A valine in the loop at the tail of the target, a DUF2442 domain-containing protein from Bacillota, is touched by all three CDR loops of the starting nanobody. Every structure and binding effect described here is a computer prediction, not a measurement.

Target sequence: MTLFQKVNLIKQVKSVTPLDDYELLLEFNTGEKRIFDVKPLLDKPVFQPLRNKELFKKVHIVFDYTIAWNDDIDMCPDNLYLQSVPVNC

Starting nanobody: QVQLVESGGGLVRPGGSLRLSCAASGSDISTSLLGWYRQAPGKQRELVARIWLDGRTKYADSVKGRFTISRDNAKNAVYLQMNSLKPEDTAVYYCNALRTSGPVRQYWGQGTQVTVSS

Here is the predicted structure of the unmutated complex.
Amino acid sequence: MTLFQKVNLIKQVKSVTPLDDYELLLEFNTGEKRIFDVKPLLDKPVFQPLRNKELFKKVHIVFDYTIAWNDDIDMCPDNLYLQSVPVNC
Amino acid sequence: QVQLVESGGGLVRPGGSLRLSCAASGSDISTSLLGWYRQAPGKQRELVARIWLDGRTKYADSVKGRFTISRDNAKNAVYLQMNSLKPEDTAVYYCNALRTSGPVRQYWGQGTQVTVSS
């Protein structure tokens, strides 16, 4: 595994922008911008409170590497990367 | 700085077709993600369709096979062809541009009403 491959295995979220219809625009430490769709997660009990748009809009960076909406609701950066779609080609 | 203006909405019977247009001015949208959202009375605004710079598309499940998004970068425009319209498609339709080069910026049109009724 080259150094460049090793760096790409460690995904850190550097910015997050909430979009309409429960999507997130994410920027990763690699410079990649990706769209993550939260809607499939809203049926899970831990994420159900995010159906409230006021709470959904409070998403922010925590620990300099991932996102949270509050103390109880956060996500793993690997899932955010693996299940998001690139913005650009 | 970007202005988006929708047109092509109106009243149509179930099974009918409409073509929405969105013209952009003030900046080139050829490098933006473009989309259509809709908002029915009492509901949250939902994504209907998105088109990427490279032509990839995403559709809401409720419109797949009936609606087609397209872009014309030379005309600085995005379109939504709506076929086989149903009463549940009744909503205000909004054009959206998402610029991701540099700081993220979103631009919205004023909306155009689509009403599908007998």

Numbering runs sequentially along each chain rather than by an antibody scheme. Besides this valine, Val87, the site includes an acidic stretch (Asp20, Asp21, Glu23) and strands bearing Leu19, Leu25, Lys33, Ile35 and Asp37. Each mutant is one edit to the binder, made on the best design so far and compared with it.

Problem. Suppose valine is introduced in place of Arg50, in CDR2. What happens to binding?

Solution. It likely weakens sharply. Arg50 forms a salt bridge with the target's Glu23 and rests against its Ile35. Short, uncharged valine cannot make that bridge, which may be why the mutant has no reliable pose.

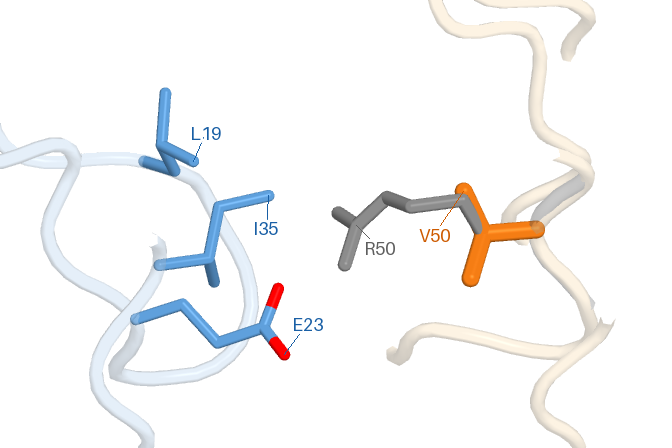
Valine (orange) in place of Arg50 (gray), laid onto the earlier pose, with target Leu19, Glu23 and Ile35 (blue). In every panel, a dashed line is a polar contact in that particular model; the text follows the consensus of the predictions, so the two can differ.

Problem. Does asparagine in place of Arg56, in CDR2, make the binder stick better?

Solution. No, predicted binding is worse. Arg56 only grazes target Val85, Pro86 and Asn88. Asparagine brushes Cys89 instead, which the binder's Trp52 now meets too. Such faint contacts do not explain the loss.

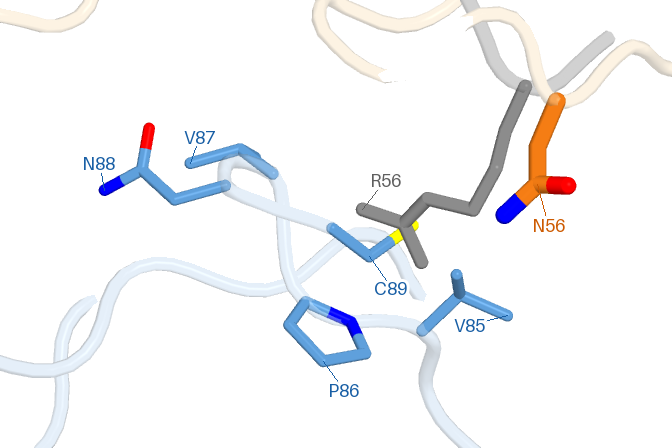
Asparagine in place of Arg56, with target residues Val85 through Cys89.

Problem. What is the expected effect of lysine in place of Gly102, in CDR3?

Solution. It is expected to diminish binding greatly. Gly102 makes a backbone hydrogen bond to target Lys33, whereas the mutant cannot be placed with confidence. A positive charge beside that lysine may be repelled.

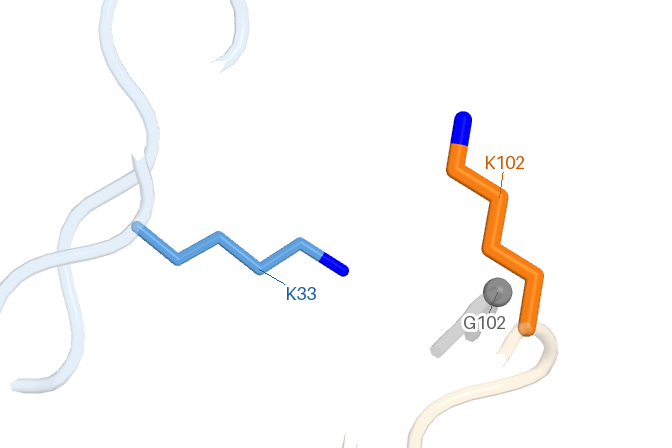
Lysine in place of Gly102, laid onto the earlier pose, with target Lys33.

Problem. Is the target bound less tightly with phenylalanine in place of Leu33, in CDR1?

Solution. Yes, less tightly in the model. Leucine sits against target Val87. The ring keeps that contact and reaches target Ile35, but the binder's Arg50 loses Ile35. The added bulk seems to crowd an important neighbour.

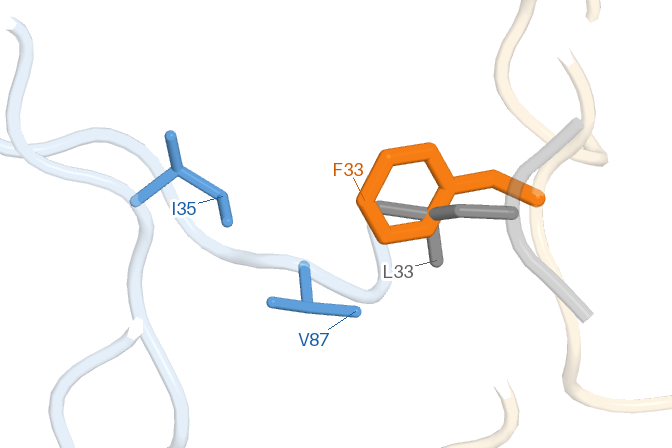
Phenylalanine in place of Leu33, with target Ile35 and Val87.

Problem. With histidine in place of Lys58, in CDR2, would the binder hold on more firmly?

Solution. No, the predicted hold is far weaker. Lys58 forms salt bridges with target Glu23 and Asp37, despite the like charge of target Lys39 nearby. Histidine, shorter and mostly neutral, makes no lasting contact.

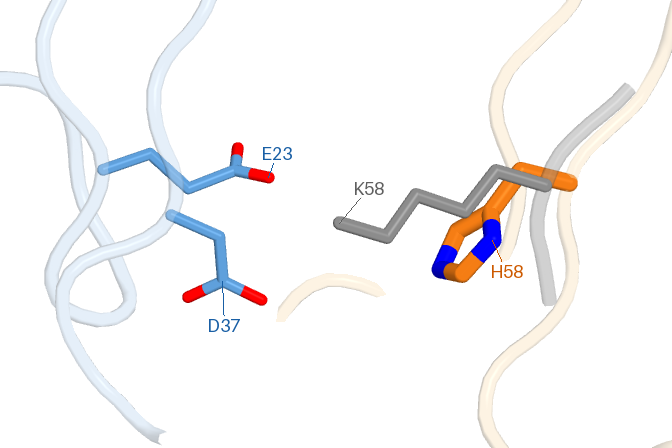
Histidine in place of Lys58, with target Glu23 and Asp37.

Problem. Suppose the binder has isoleucine in place of Arg56. How does binding respond?

Solution. It probably weakens a great deal. Arginine's light touch on target Val85, Pro86 and Asn88 gives way to no consistent contact. That hardly accounts for the drop, though a branched, greasy side chain may suit this loop position poorly.

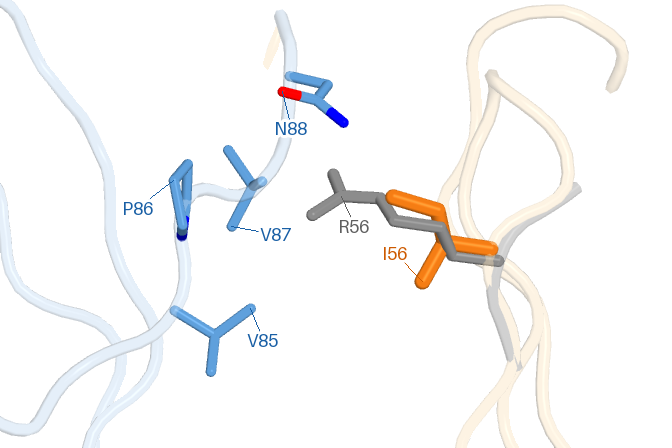
Isoleucine in place of Arg56, with target residues Val85 through Asn88.

Problem. Does phenylalanine in place of Leu98, in CDR3, tighten binding?

Solution. No, computed binding is worse. Either side chain lies against target Leu19. With the ring, binder Trp52 and Thr100 reach target Cys89 and Asn88 respectively, but Arg50 leaves Ile35 and Thr100 loses its backbone hydrogen bond to Lys33. The extra volume apparently shifts the fit.

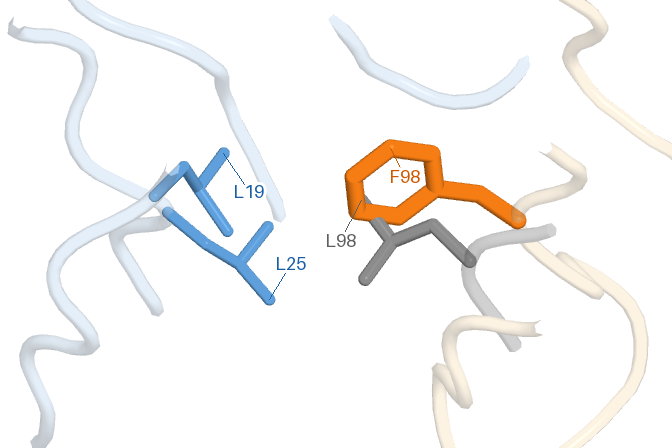
Phenylalanine in place of Leu98, with target Leu19 and Leu25.

Problem. What effect should tyrosine in place of Thr100, in CDR3, have?

Solution. Essentially none is expected. Tyrosine keeps the backbone hydrogen bond to target Lys33 and the contact with Val87, while trading Leu25 for Asn88. Binder Arg50 loses touch with Ile35. Gains and losses seem to cancel, and the threonine stays.

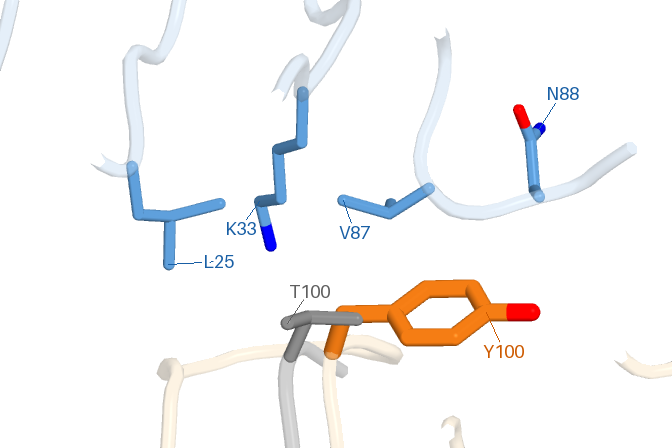
Tyrosine in place of Thr100, with target Leu25, Lys33, Val87 and Asn88.

Problem. Does the grip loosen with phenylalanine in place of Arg50?

Solution. Yes, it is predicted to loosen drastically, and no trustworthy pose emerges. A ring could in principle lie against target Ile35 but cannot pair with Glu23. Small and large hydrophobic replacements both fare badly, which points to the charge.

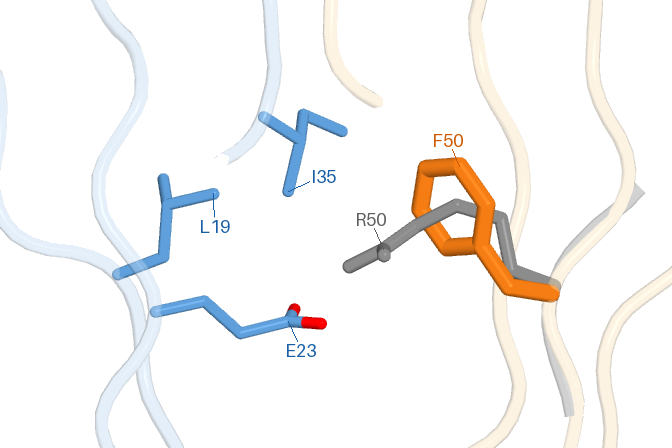
Phenylalanine in place of Arg50, laid onto the earlier pose, with target Leu19, Glu23 and Ile35.

Problem. Would glycine in place of Lys58 give a firmer hold?

Solution. No, a far weaker one is predicted. The salt bridges to target Glu23 and Asp37 vanish, and binder Arg50 comes off Ile35. As with histidine, the likely cause is losing a positive charge that reaches the acids.

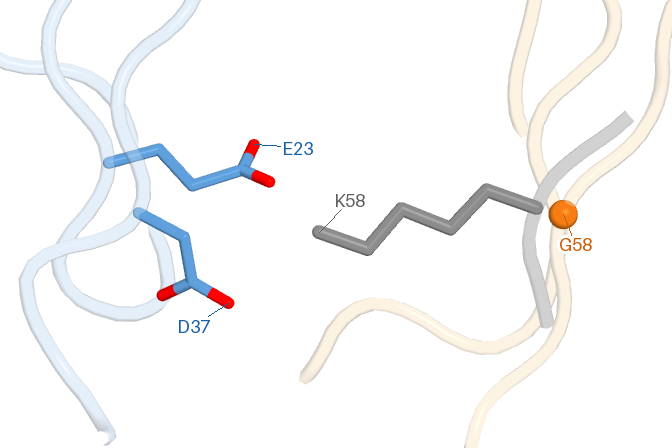
Glycine in place of Lys58, with target Glu23 and Asp37.

Problem. Suppose lysine is put in place of Thr100. What follows for binding?

Solution. It likely falls steeply, and the mutant's pose is uncertain. Threonine nestles against target Leu25 and Val87, its backbone bonded to Lys33. Since tyrosine fits, size is an unlikely culprit. A positive charge between hydrophobic residues and a lysine is more plausible.

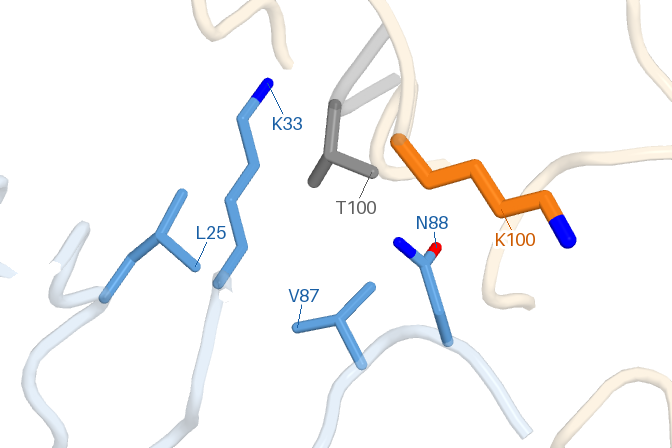
Lysine in place of Thr100, with target Leu25, Lys33, Val87 and Asn88.

Problem. Does glutamine in place of Arg56 help the binder stick?

Solution. No, modelled binding is worse. Like asparagine, glutamine just skims target Cys89, which binder Trp52 also picks up. Every replacement tried removes the charge, so a longer-range attraction may matter, but the contacts do not show it.

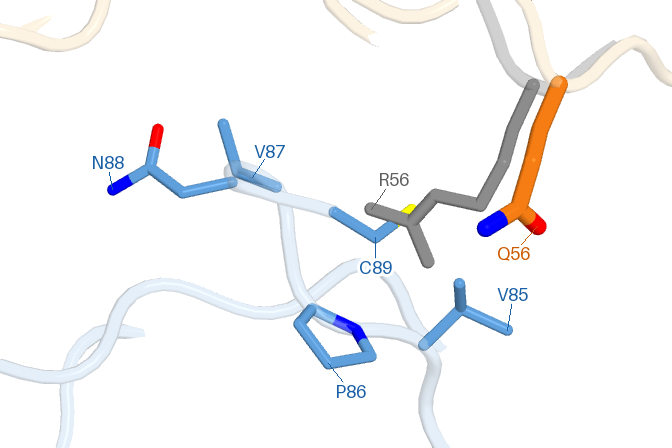
Glutamine in place of Arg56, with target residues Val85 through Cys89.

Problem. What is the expected effect of tyrosine in place of Trp52, in CDR2?

Solution. It is expected to enhance binding, and this mutant becomes the best design so far. Tyrosine still covers target Val85 and Val87 but gives up tryptophan's hydrogen bond to the Pro86 backbone. The smaller ring may sit more comfortably, though the contacts alone do not explain the gain.

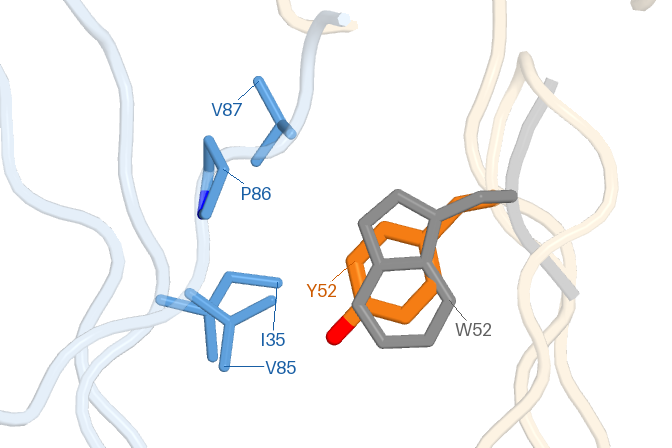
Tyrosine in place of Trp52, with target Ile35, Val85, Pro86 and Val87.

Problem. Is the target held less tightly with threonine in place of Ile29, in CDR1?

Solution. No, about equally tightly by prediction. Neither residue engages the target, so the added polarity probably goes unnoticed. The edit is not kept.

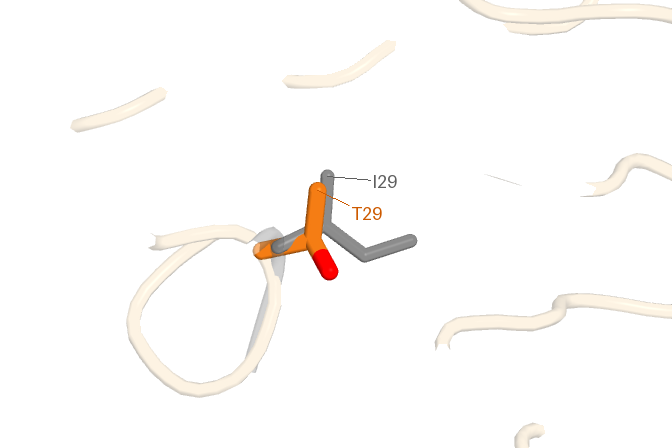
Threonine in place of Ile29, with no target residue close enough to draw.

Problem. Would tryptophan in place of Leu33 secure the target more firmly?

Solution. No, far less firmly in the model, which finds no dependable pose. Leucine fits against target Val87, phenylalanine does worse and tryptophan worse still, suggesting that space here is limited.

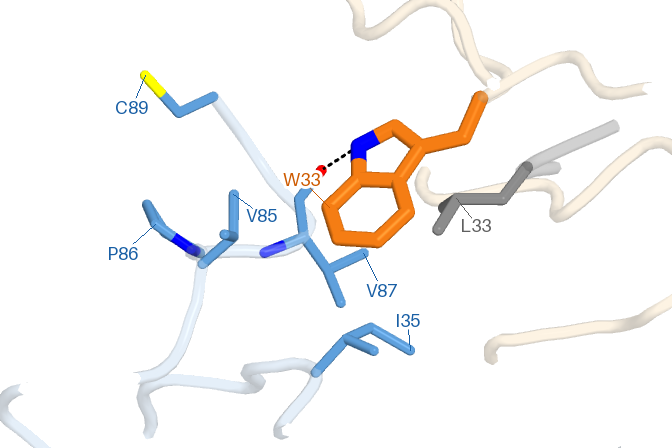
Tryptophan in place of Leu33, with target Ile35, Val85, Pro86, Val87 and Cys89.

Problem. Suppose phenylalanine stands in place of Ser32, in CDR1. What happens to binding?

Solution. Probably very little. Although next to binder Leu33, neither serine nor the ring stays in contact with the target. The serine is retained.

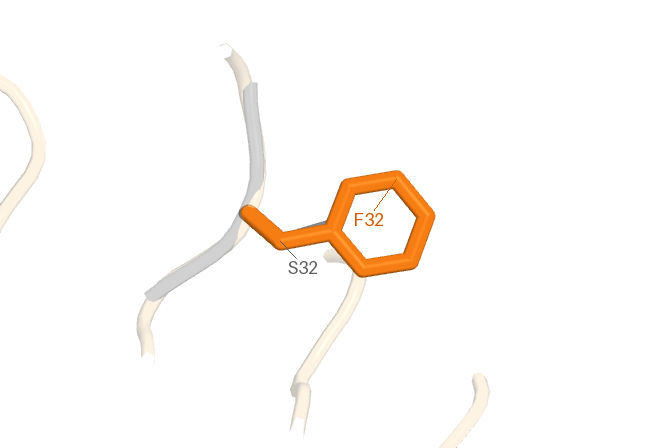
Phenylalanine in place of Ser32, with no target residue close enough to draw.

Problem. Does glycine in place of Asp54, in CDR2, make the binder stick better?

Solution. Yes, predicted binding improves, and this mutant, which also carries Tyr52, becomes the best design so far. Aspartate leans on target Cys89, whereas glycine forms backbone-to-backbone hydrogen bonds with Asn88 and Cys89. Binder Leu53 now bonds likewise to Val87 and presses on Val87 and Asn88, though Arg56 loses a hydrogen bond to the Pro86 backbone. Removing the side chain seems to let CDR2 lie along the target's tail.

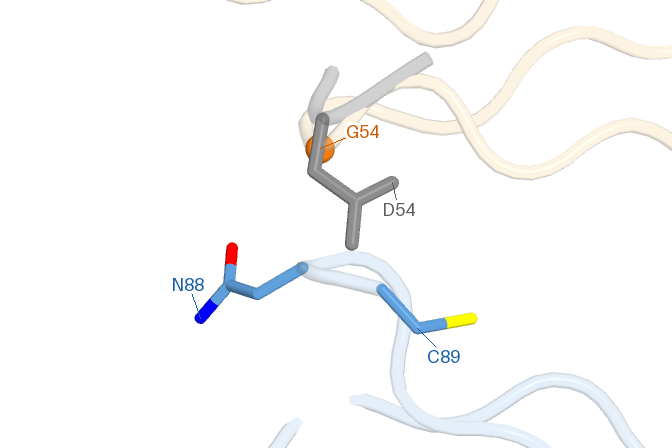
Glycine in place of Asp54, with target Asn88 and Cys89.

Problem. What should asparagine in place of Tyr52 do to binding?

Solution. It is expected to diminish it. Tyrosine now spans target Val85, Val87 and Cys89. Asparagine keeps Val87 and bonds to the Cys89 backbone, and binder Leu33 gains Ile35. However, binder Leu53 stops pressing on Val87, and Gly54 and Gly55 lose their backbone bonds to Cys89. The ring apparently helps seat the tail, so tyrosine stays.

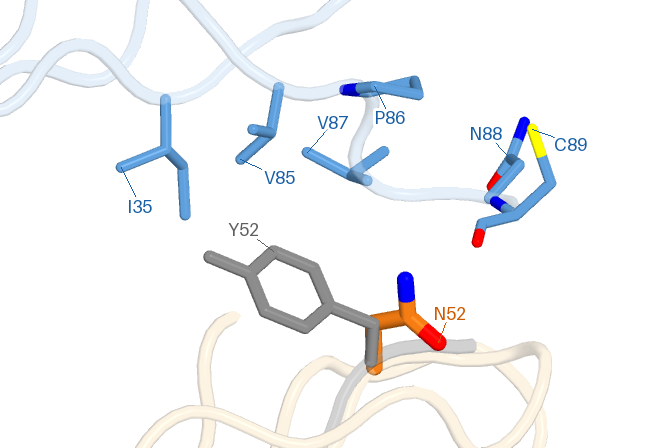
Asparagine in place of Tyr52, with target Ile35 and Val85 through Cys89.

Problem. Is binding looser with leucine in place of Gly102?

Solution. No, it is computed to be about as tight, and the edit is not adopted. Leucine loses the backbone bond to target Lys33, merely grazing it and Glu27. Binder Leu33 gains target Ile35, while Gly54 loses its bond to Asn88. A side chain can evidently fit, so lysine's trouble here was probably its charge, although that mutant came from an earlier design.

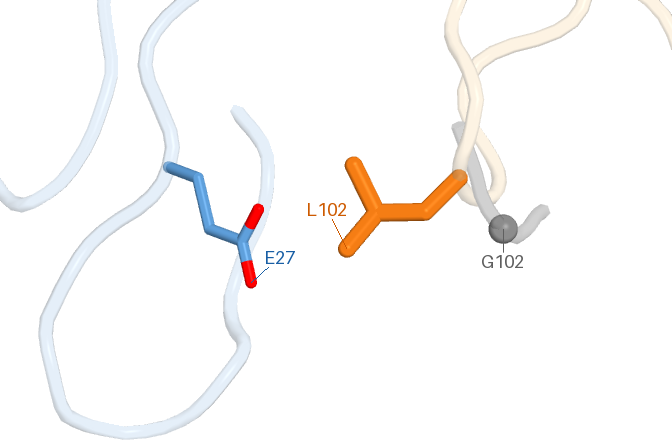
Leucine in place of Gly102, with target Glu27.

The best design overall carries tyrosine in place of Trp52 and glycine in place of Asp54. It is predicted to bind far better than the start, with a confidently modelled interface.

Final nanobody: QVQLVESGGGLVRPGGSLRLSCAASGSDISTSLLGWYRQAPGKQRELVARIYLGGRTKYADSVKGRFTISRDNAKNAVYLQMNSLKPEDTAVYYCNALRTSGPVRQYWGQGTQVTVSS

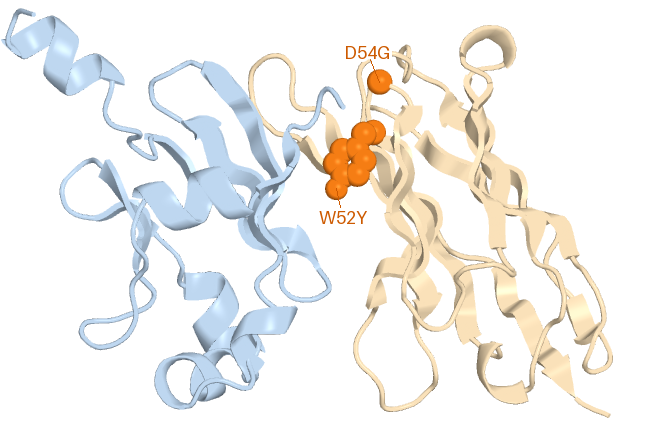
The final complex, with the target pale blue, the binder pale orange and the changed side chains as orange spheres.

Against this target, the predictions favor long, positive side chains at binder positions 50 and 58, meeting target Glu23 and Asp37. Along the target's tail, from Val85 to Cys89, they favor tyrosine at 52, glycine at 54 to allow backbone pairing, and arginine at 56. Leucine suits 33 and 98, against target Val87 and Leu19. The binder's framework contacts with target Asp20 and Asp21, including Arg45's salt bridge, persist but are untested, while the edits at 29 and 32 make little difference. The predictions argue against removing the positive charges from CDR2, putting aromatic bulk at 33 or 98, and placing lysine at 100 or 102, near the target's own Lys33.